# Swaps in a nanobody against a winged helix-turn-helix regulator

The target was a winged helix-turn-helix transcriptional regulator from a Chloroflexota bacterium.

Target sequence: MDMDAFAALGDPTRRQLVQWLAVRPATATELSARLPVTRQAVVKHLGILEDARIVAKRRDGREVRYRIEAERLDAAAKWIAAVTARWEARLSRLKSHLEGS

Starting nanobody: EVQLVESGGGVVQPGRSLRLSCAASGFAFRIRVMHWVRQAPGKGLEWIGNIFIFGRTQYNPSLKSLVTISRDDSTNTLYLQMNSLRAEDTAIYYCARNAFFSTSSDGDYYYLDYWGKGTLVTVSS

Computed backbone of the complex, before any changes:
Amino acid sequence: MDMDAFAALGDPTRRQLVQWLAVRPATATELSARLPVTRQAVVKHLGILEDARIVAKRRDGREVRYRIEAERLDAAAKWIAAVTARWEARLSRLKSHLEGS
Amino acid sequence: EVQLVESGGGVVQPGRSLRLSCAASGFAFRIRVMHWVRQAPGKGLEWIGNIFIFGRTQYNPSLKSLVTISRDDSTNTLYLQMNSLRAEDTAIYYCARNAFFSTSSDGDYYYLDYWGKGTLVTVSS
Repeated sequence: MDMDAFAALGDPTRRQLVQWLAVRPATATELSARLPVTRQAVVKHLGILEDARIVAKRRDGREVRYRIEAERLDAAAKWIAAVTARWEARLSRLKSHLEGS
Repeated sequence: EVQLVESGGGVVQPGRSLRLSCAASGFAFRIRVMHWVRQAPGKGLEWIGNIFIFGRTQYNPSLKSLVTISRDDSTNTLYLQMNSLRAEDTAIYYCARNAFFSTSSDGDYYYLDYWGKGTLVTVSS
């Protein structure tokens, strides 16, 4: 899996953008209404996601709409889930040890 | 082929809890927004809530204190935990998949493109 995709999804704001884009394609303006950040920040984050090929933009009349790239997102999400599960297992083992289980 | 199979329904006494499951196959479950919807006898569809691709949830405000939606992406399973069940919670419970791209005409913005057959929950008083 490409490290660029992993880094792109490491940011909480970018994960929120992907969450909303998984509901439907959206413009930067529509996405900025959902988040406590400026439209300019949303556009910057979408650019990072686009560079990592997690999202793509397309012109829809006068608007630019973003949509997720399903195969790329699925691959990145699988990798993150695997890494997260390994960390959770390590933390659970430590917690059990400290609690005397 | 896409399949959504609900299970865990049955007869329960008021005040008890119940967990429903929805087994998904034939699509990349991990990246899909998923919903629970119910239909009481003789009534319309009532949206319960959804869960996003990274686990964030939204709930019908009238049901928020009674339900919890979760997902296990490693087993492609969606869950609905229901607590303090009441007679009015008797319904057929459906899981449904949020359309990834709108394929319907203008104005159908929130299209649930695939539904399971449902599982019946009966809360007997």

Every structure here was predicted, and every statement about binding was inferred from those models without any measurement.

## CDR2 and CDR3 along the target's Arg15 to Arg24 stretch

The first mutant carried Q58E in the nanobody's CDR2 (numbering is sequential along each chain, and residues are the nanobody's unless marked as the target's). Gln58 had no contacts that could be trusted, because the starting design could not be placed reliably on the target. The swap was predicted to boost binding greatly, and this mutant became the current lead. Glu58 only grazed target Trp20. Replacing an amide with a carboxylate adds negative charge with little change in shape, but such a faint contact did not explain so large a gain.

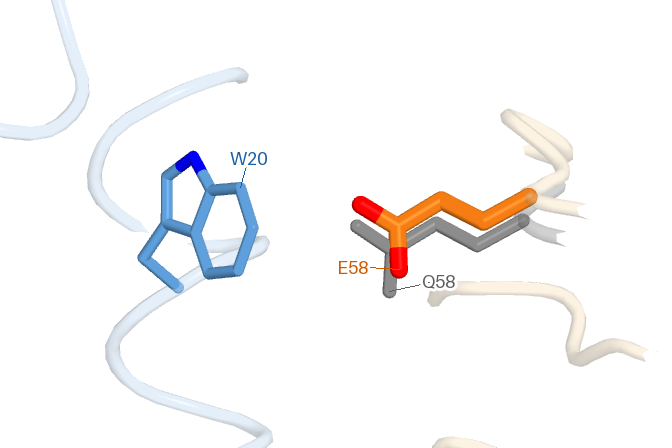
Q58E beside target Trp20, with the old side chain in gray, the new one in orange and the target in blue. The close-ups each come from a single predicted structure, whose polar contacts are dashed; only those that persist from model to model count as bonds in the text.

Y110W enlarged a CDR3 aromatic, Tyr110, that rested against target Val23. This mutant was expected to be a much weaker binder than the current lead. Trp110 made no consistent contact with the target, which suggested that the larger indole could not settle where the phenol ring had fitted.

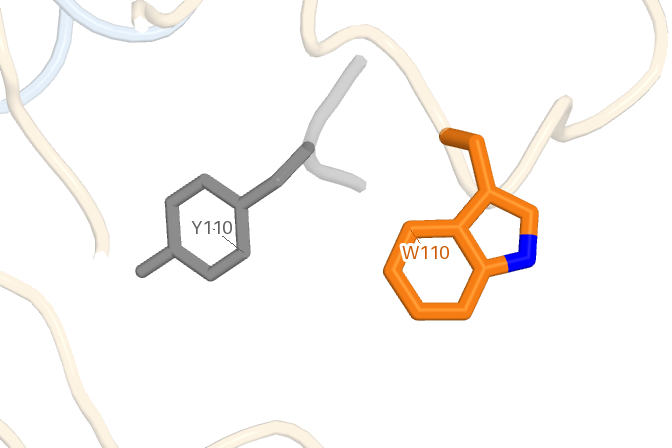
Y110W, with the old binder laid onto the new pose and no target residue near enough to draw.

F54Y and R56S came together in CDR2, where Phe54 lay against target Arg15 and Val18, and Arg56 against target Gln19. The pair was predicted to weaken binding severely, and no reliable binding mode emerged. The added hydroxyl may have been hard to bury beside the target's valine, or serine may have been too short to cover its glutamine.

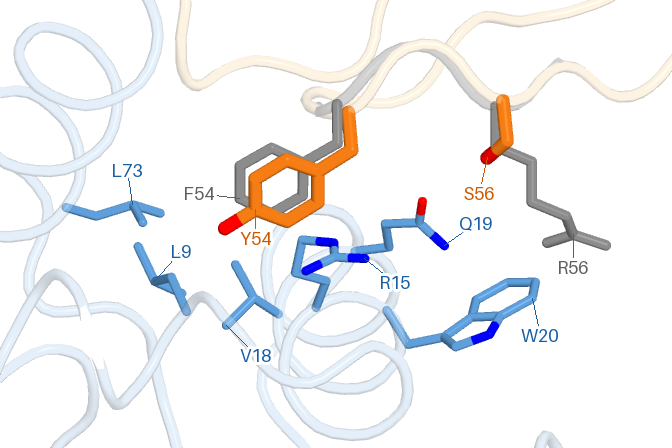
F54Y and R56S laid onto the earlier design's pose, near target Arg15, Val18, Gln19 and Trp20.

The next mutant replaced neighbouring CDR3 tyrosines through Y109N and Y110T. Tyr109 had spread across target Trp20, Val23, Arg24 and Arg34, with a backbone hydrogen bond to that same Arg24, while Tyr110 leaned on target Val23. These swaps were expected to reduce affinity sharply. Asn109 packed only against target Arg24, to which Thr110 formed a hydrogen bond, and Ala28 picked up target Asp74. Small polar side chains probably could not replace the broad surface that the rings had buried.

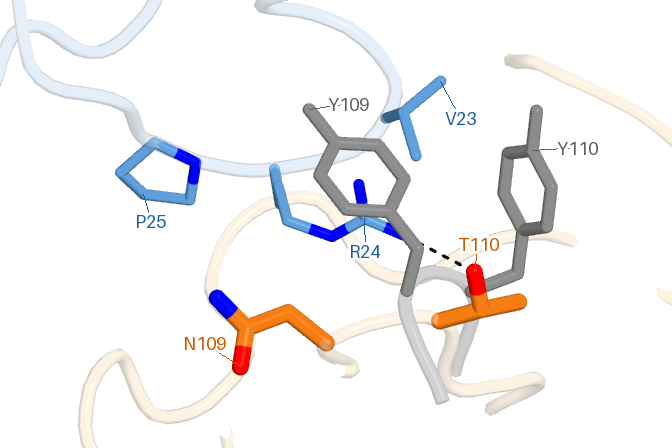
Y109N and Y110T near target Val23, Arg24 and Pro25, with the old binder laid onto the new pose.

## CDR1 near target Asp74, and CDR3 near target Pro25

R30Y altered CDR1, where Arg30 formed a salt bridge with target Asp74 and lay along target Ala77 and Lys78. A much weaker binder was expected, and the model could no longer position the nanobody with confidence. Tyrosine can pack against a helix but carries no positive charge, so loss of the salt bridge was the likely cause.

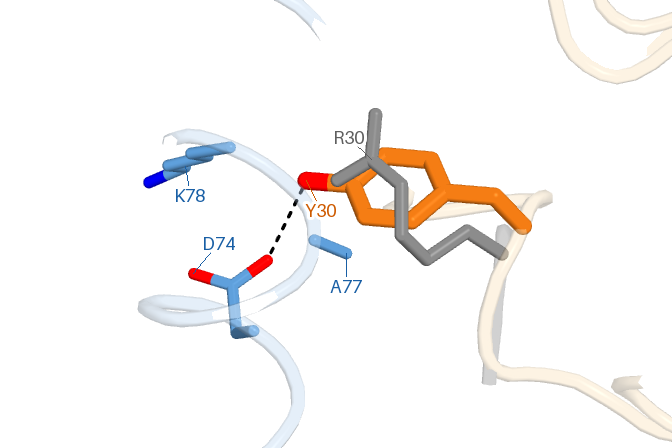
R30Y beside target Asp74, Ala77 and Lys78.

In CDR3, F100G, F101D and D106S were combined. Phe100 had contacted target Ala22, Ile68 and Ala70, Phe101 had contacted target Pro25 and Arg67, and Asp106 had no regular partner. The combination was predicted to strengthen binding, so all three swaps joined Q58E in the current lead. Gly100 skimmed the target from Ala22 to Pro25, Asp101 just reached target Pro25, and Ser106 stayed free of lasting contacts. Meanwhile Ile53 gained a backbone hydrogen bond to target Gln19. Removing the bulky rings may have let CDR2 seat better, although no single swap could take the credit.

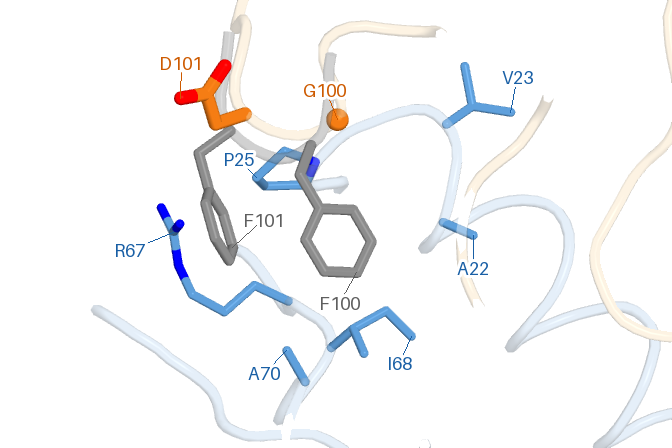
F100G and F101D among target Ala22, Val23, Pro25, Arg67, Ile68 and Ala70.

## The target helix around Gln19, Trp20 and Val23

F52I, R56A and S102E followed. Phe52 had covered target Gln19, Trp20 and Val23, Arg56 now lay against target Gln19 and Trp20, and Ser102 brushed target Arg24 and Pro25. Together the swaps were predicted to diminish binding greatly. The nanobody shifted, leaving Ile52 on target Gln19 and Ala22, Ala56 scarcely reaching target Gln19, and Glu102 without a stable partner.

In that pose Phe54 met target Ala77, Thr57 made a backbone hydrogen bond to target Gln19, and Glu58 formed a salt bridge with target Arg34. However, Arg30 left target Ala77, Ile31 left target Leu73, and Ile53 lost its hydrogen bond. The new contacts apparently did not make up for the original fit.

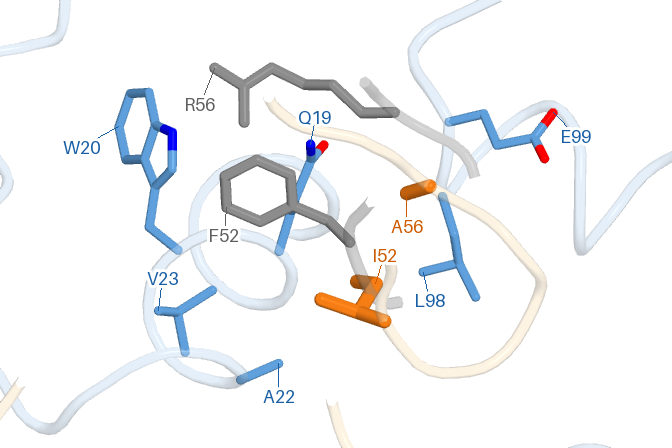
F52I and R56A with target Gln19, Trp20, Ala22, Val23, Leu98 and Glu99.

F52N with R56Y changed the same two CDR2 residues, both of which sat over target Gln19 and Trp20. This mutant was expected to be a far weaker binder, and it had no dependable pose. A ring at position 56 seemingly could not stand in for the one removed from position 52.

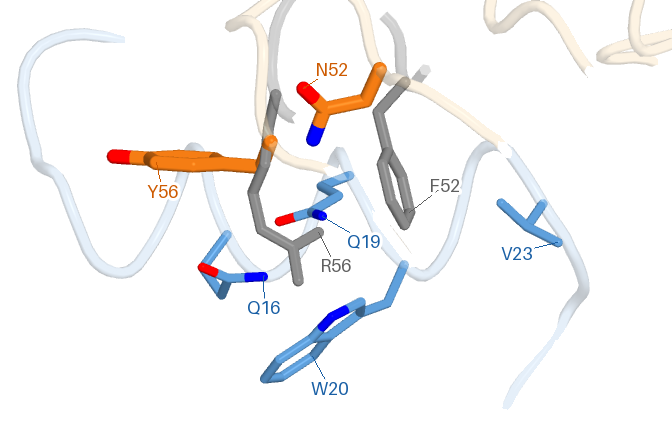
F52N and R56Y near target Gln16, Gln19, Trp20 and Val23.

F52Q changed only the phenylalanine that spanned target Gln19, Trp20 and Val23. By itself it was predicted to weaken binding drastically. The nanobody's placement became uncertain, and this time the effect could be assigned to position 52. Those target residues lie along one face of a helix, which a flat, nonpolar ring probably covers much better than a flexible amide does.

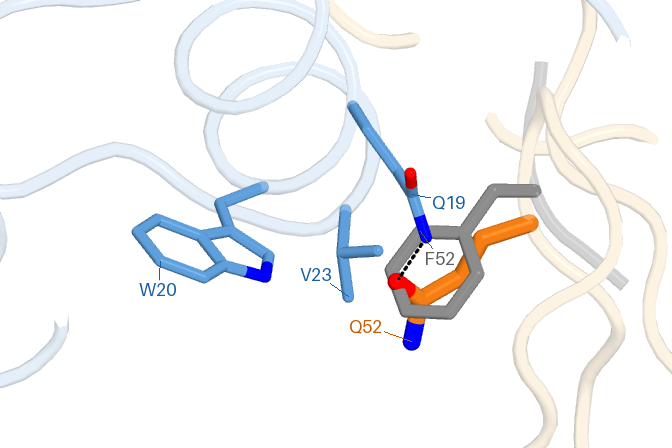
F52Q facing target Gln19, Trp20 and Val23.

With G100E, a side chain was added at Gly100, which lightly touched the target from Ala22 to Pro25. The swap was expected to reduce affinity by a wide margin. Glu100 made only glancing contact with target Pro25 and Ala70. Phenylalanine had fitted here earlier, so bulk alone was an incomplete explanation. An unpaired charge beside a largely nonpolar patch may have been costly, as may the loss of glycine's flexibility.

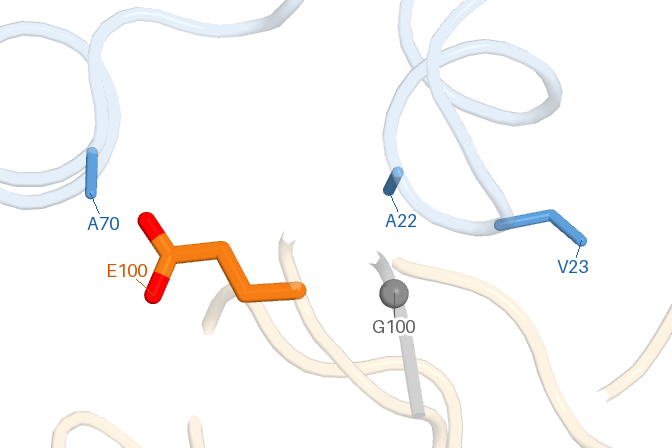
G100E near target Ala22, Val23 and Ala70.

R56D was paired with L112F in CDR3. Arg56 had rested on target Gln19 and Trp20, whereas Leu112 had no persistent target contact. The pair was expected to enhance affinity, and both swaps were carried into the current lead. Asp56 hydrogen-bonded to target Gln16 and Gln19 and packed against the latter, while Phe112 remained off the target. The backbone hydrogen bond to target Gln19 passed from Ile53 to Phe54, and Ile53 traded target Leu73 for target Ala22. A short carboxylate is a good acceptor for glutamine amides, which offered a plausible reason, though an indirect contribution from Phe112 could not be excluded.

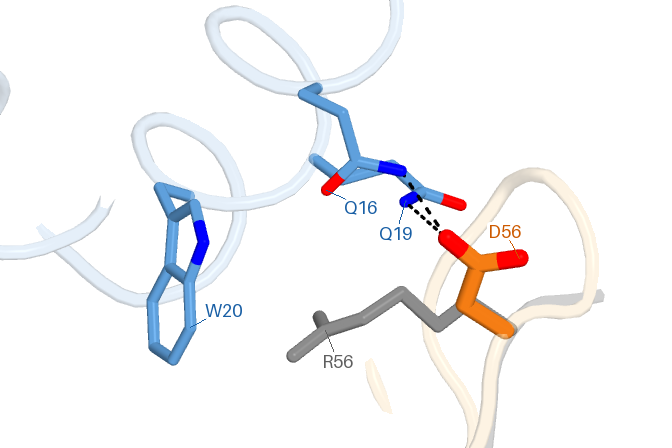
R56D beside target Gln16, Gln19 and Trp20.

F52Q then returned alongside E58M. Phe52 still covered target Gln19, Trp20 and Val23, and Glu58 grazed that tryptophan. The prediction was for a much weaker binder than the current lead. Gln52 held only target Gln19, and Met58 found no steady partner. Asp56 gained a backbone hydrogen bond to target Gln19 but lost its bond to target Gln16, and Tyr109 came away from target Trp20 and Val23. This hinted that Phe52 also helped its neighbours stay seated, although losing Glu58 may have contributed.

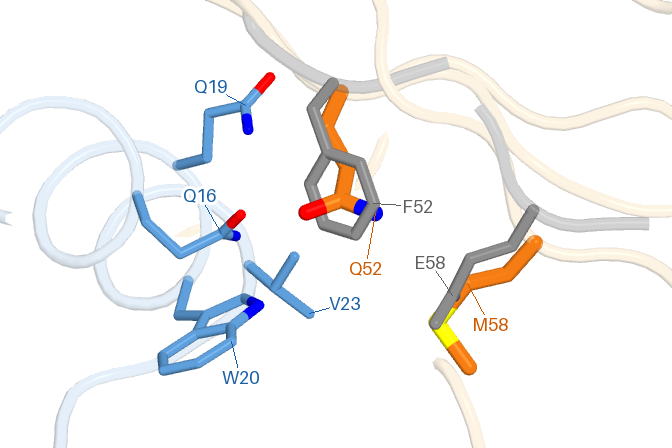
F52Q and E58M with target Gln16, Gln19, Trp20 and Val23.

Another mutant combined F54E, D56Q and Y109Q. Phe54 had packed against target Arg15, Val18 and Gln19, Asp56 had bonded to target Gln16 and Gln19, and Tyr109 had covered target Trp20, Val23, Arg24 and Arg34. The set was predicted to diminish binding heavily, and it yielded no trustworthy complex. Exchanging two well-packed rings for polar chains probably removed too much buried surface, even though glutamate could in principle have paired with target Arg15.

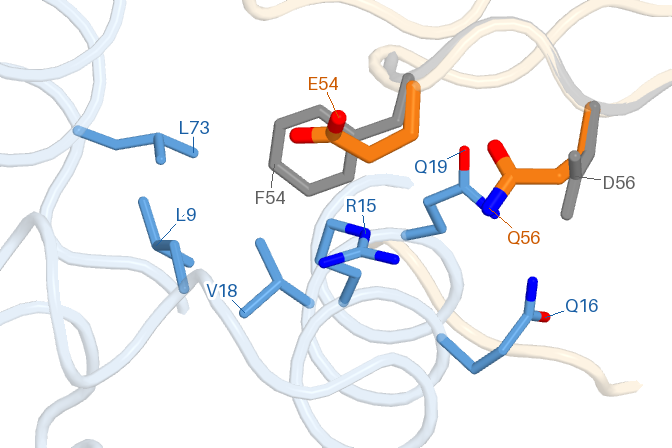
F54E and D56Q laid onto the earlier design's pose, near target Arg15, Gln16, Val18 and Gln19.

V33D, F52H and G100F placed one swap in each CDR. Val33 had sat against target Ala22 and Val23, Phe52 against target Gln19, Trp20 and Val23, and Gly100 close to the end of that helix. They were expected to reduce affinity greatly. With no convincing pose to inspect, the cause remained open. Aspartate may have put a charge against nonpolar side chains, histidine offered a smaller and more polar ring, and Phe100 reversed part of an earlier favourable combination.

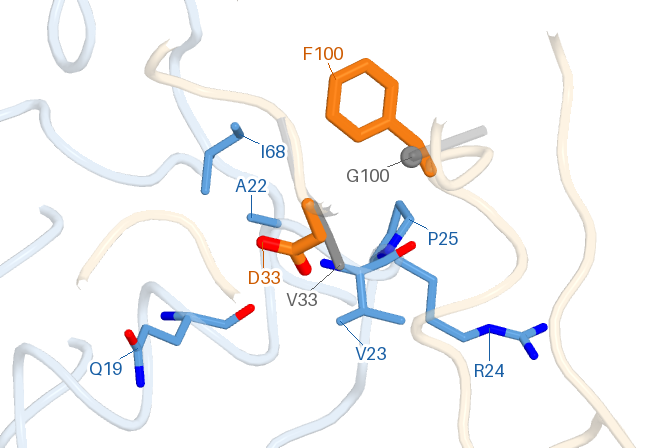
G100F and V33D laid onto the earlier design's pose, near target Ala22, Val23, Pro25 and Ile68.

## The flanks around target Leu73 and Arg24

I31T, S102F and Y110L were tried as a group. Ile31 had nestled against target Ala70, Leu73 and Asp74, Ser102 now made a backbone hydrogen bond to target Arg24, and Tyr110 touched target Val23. This mutant was expected to be a weaker binder. Thr31 kept target Leu73 and Asp74 but not the alanine, Phe102 merely brushed target Arg24 and Pro25, and Leu110 had no lasting contact. Although Ile53 gained target Val18, Tyr109 lost its packing against target Trp20, Arg24 and Arg34. A loosened CDR3 was a likely part of the cost.

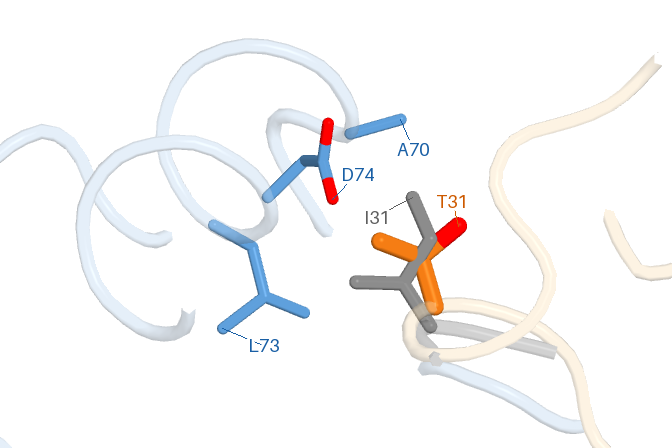
I31T beside target Ala70, Leu73 and Asp74.

T103D replaced a CDR3 threonine that had no consistent contact with the target. It was predicted to leave binding about the same, and it was not carried forward. Asp103 did form a salt bridge with target Arg58. At the rim of an interface, such a pair may only just repay the cost of shedding water and holding flexible side chains still.

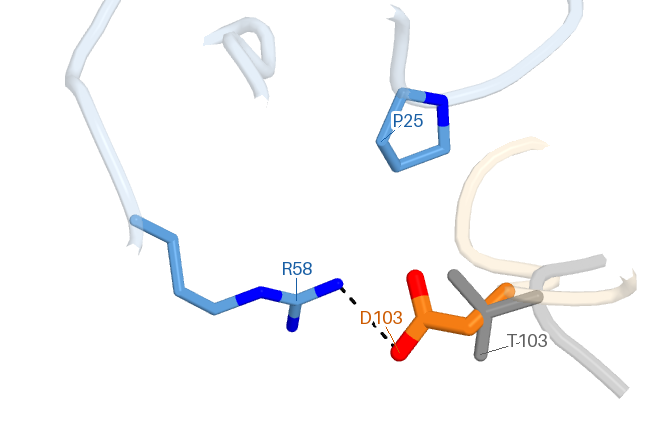
T103D with target Pro25 and Arg58.

## CDR2 and its neighbours over target Gln19

F52R came with S102T, changing the ring over target Gln19, Trp20 and Val23 and the serine bonded to target Arg24. The two swaps were predicted to weaken binding. Arg52 retained the phenylalanine's packing partners and added a hydrogen bond to target Gln19, while Thr102 only skimmed target Arg24 and Pro25. Ile53 gained target Val18, but Phe54 lost both its packing and its backbone bond with target Gln19, and Asn98 stopped packing against target Val23. Arginine's long chain and flat tip may have partly imitated the ring, which would fit a milder penalty than in the other position 52 mutants.

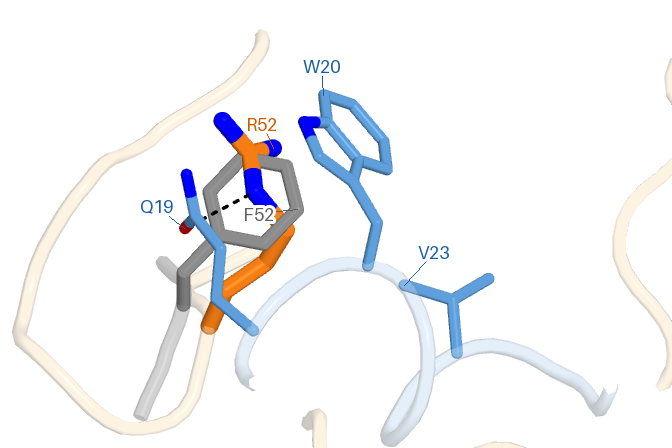
F52R facing target Gln19, Trp20 and Val23.

I31L, F52Q and G55A were combined next. Ile31 had contacted target Ala70, Leu73 and Asp74, Phe52 had covered its usual helical patch, and Gly55 had just reached target Gln19. A far weaker binder was expected, and the nanobody could not be placed with any assurance. F52Q had done as much by itself in an earlier lead, so the result said little about leucine at position 31 or alanine at position 55.

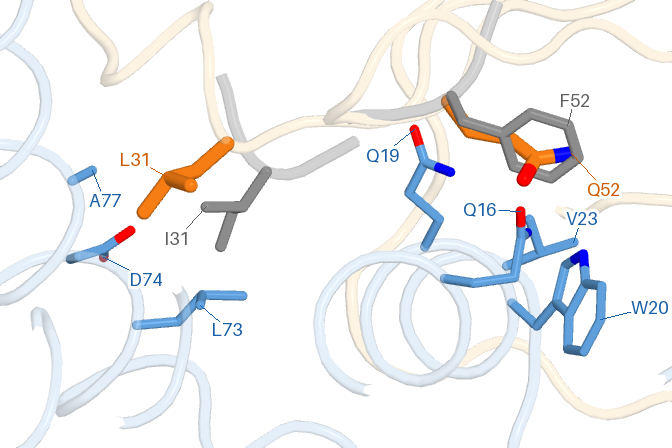
I31L and F52Q with target Gln19, Trp20, Val23, Leu73 and Asp74.

## The whole interface

The best design overall carried Q58E, F100G, F101D, D106S, R56D and L112F. It was expected to be a much stronger binder than the starting nanobody, and its interface was modelled with confidence.

Final sequence: EVQLVESGGGVVQPGRSLRLSCAASGFAFRIRVMHWVRQAPGKGLEWIGNIFIFGDTEYNPSLKSLVTISRDDSTNTLYLQMNSLRAEDTAIYYCARNAGDSTSSSGDYYYFDYWGKGTLVTVSS

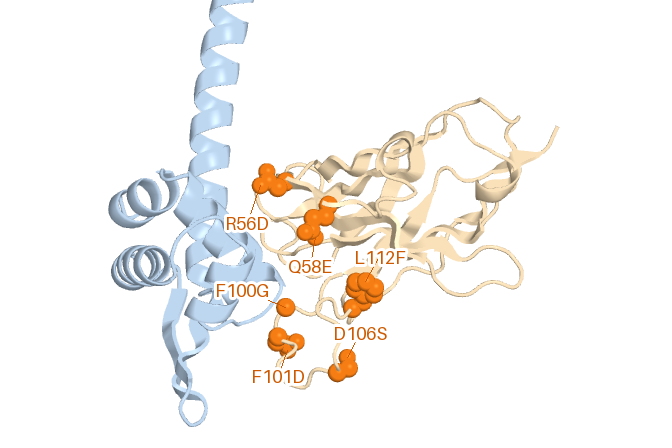
The final complex, with the target in pale blue, the nanobody in pale orange and side chains that differ from the start as orange spheres.

The predictions favoured aromatic cover along the target helix from Arg15 to Val23. Phe52 lay over target Gln19, Trp20 and Val23, Phe54 over target Arg15, Val18 and Gln19, and Tyr109 and Tyr110 closed around target Val23, with Val33 and Ile53 adding nonpolar packing. On the target's other helix, they favoured a positive Arg30 opposite target Asp74 and a hydrophobic Ile31 against target Leu73.

Around that core, the preferred design had short polar residues: Asp56 for target Gln16 and Gln19, Asn98 for the backbone of target Val23, and Ser102 with its backbone bond to target Arg24. The predictions also favoured Glu58, for reasons the contacts did not reveal, and Gly100 in combination with Asp101 and Ser106.

They argued against trading the central rings for polar side chains, especially at position 52, against enlarging Tyr110 to tryptophan, against replacing Arg30 with a neutral ring, and against glutamate at position 100. Extra hydrogen bonds or salt bridges brought no predicted gain when they came at the expense of the packing along the helix.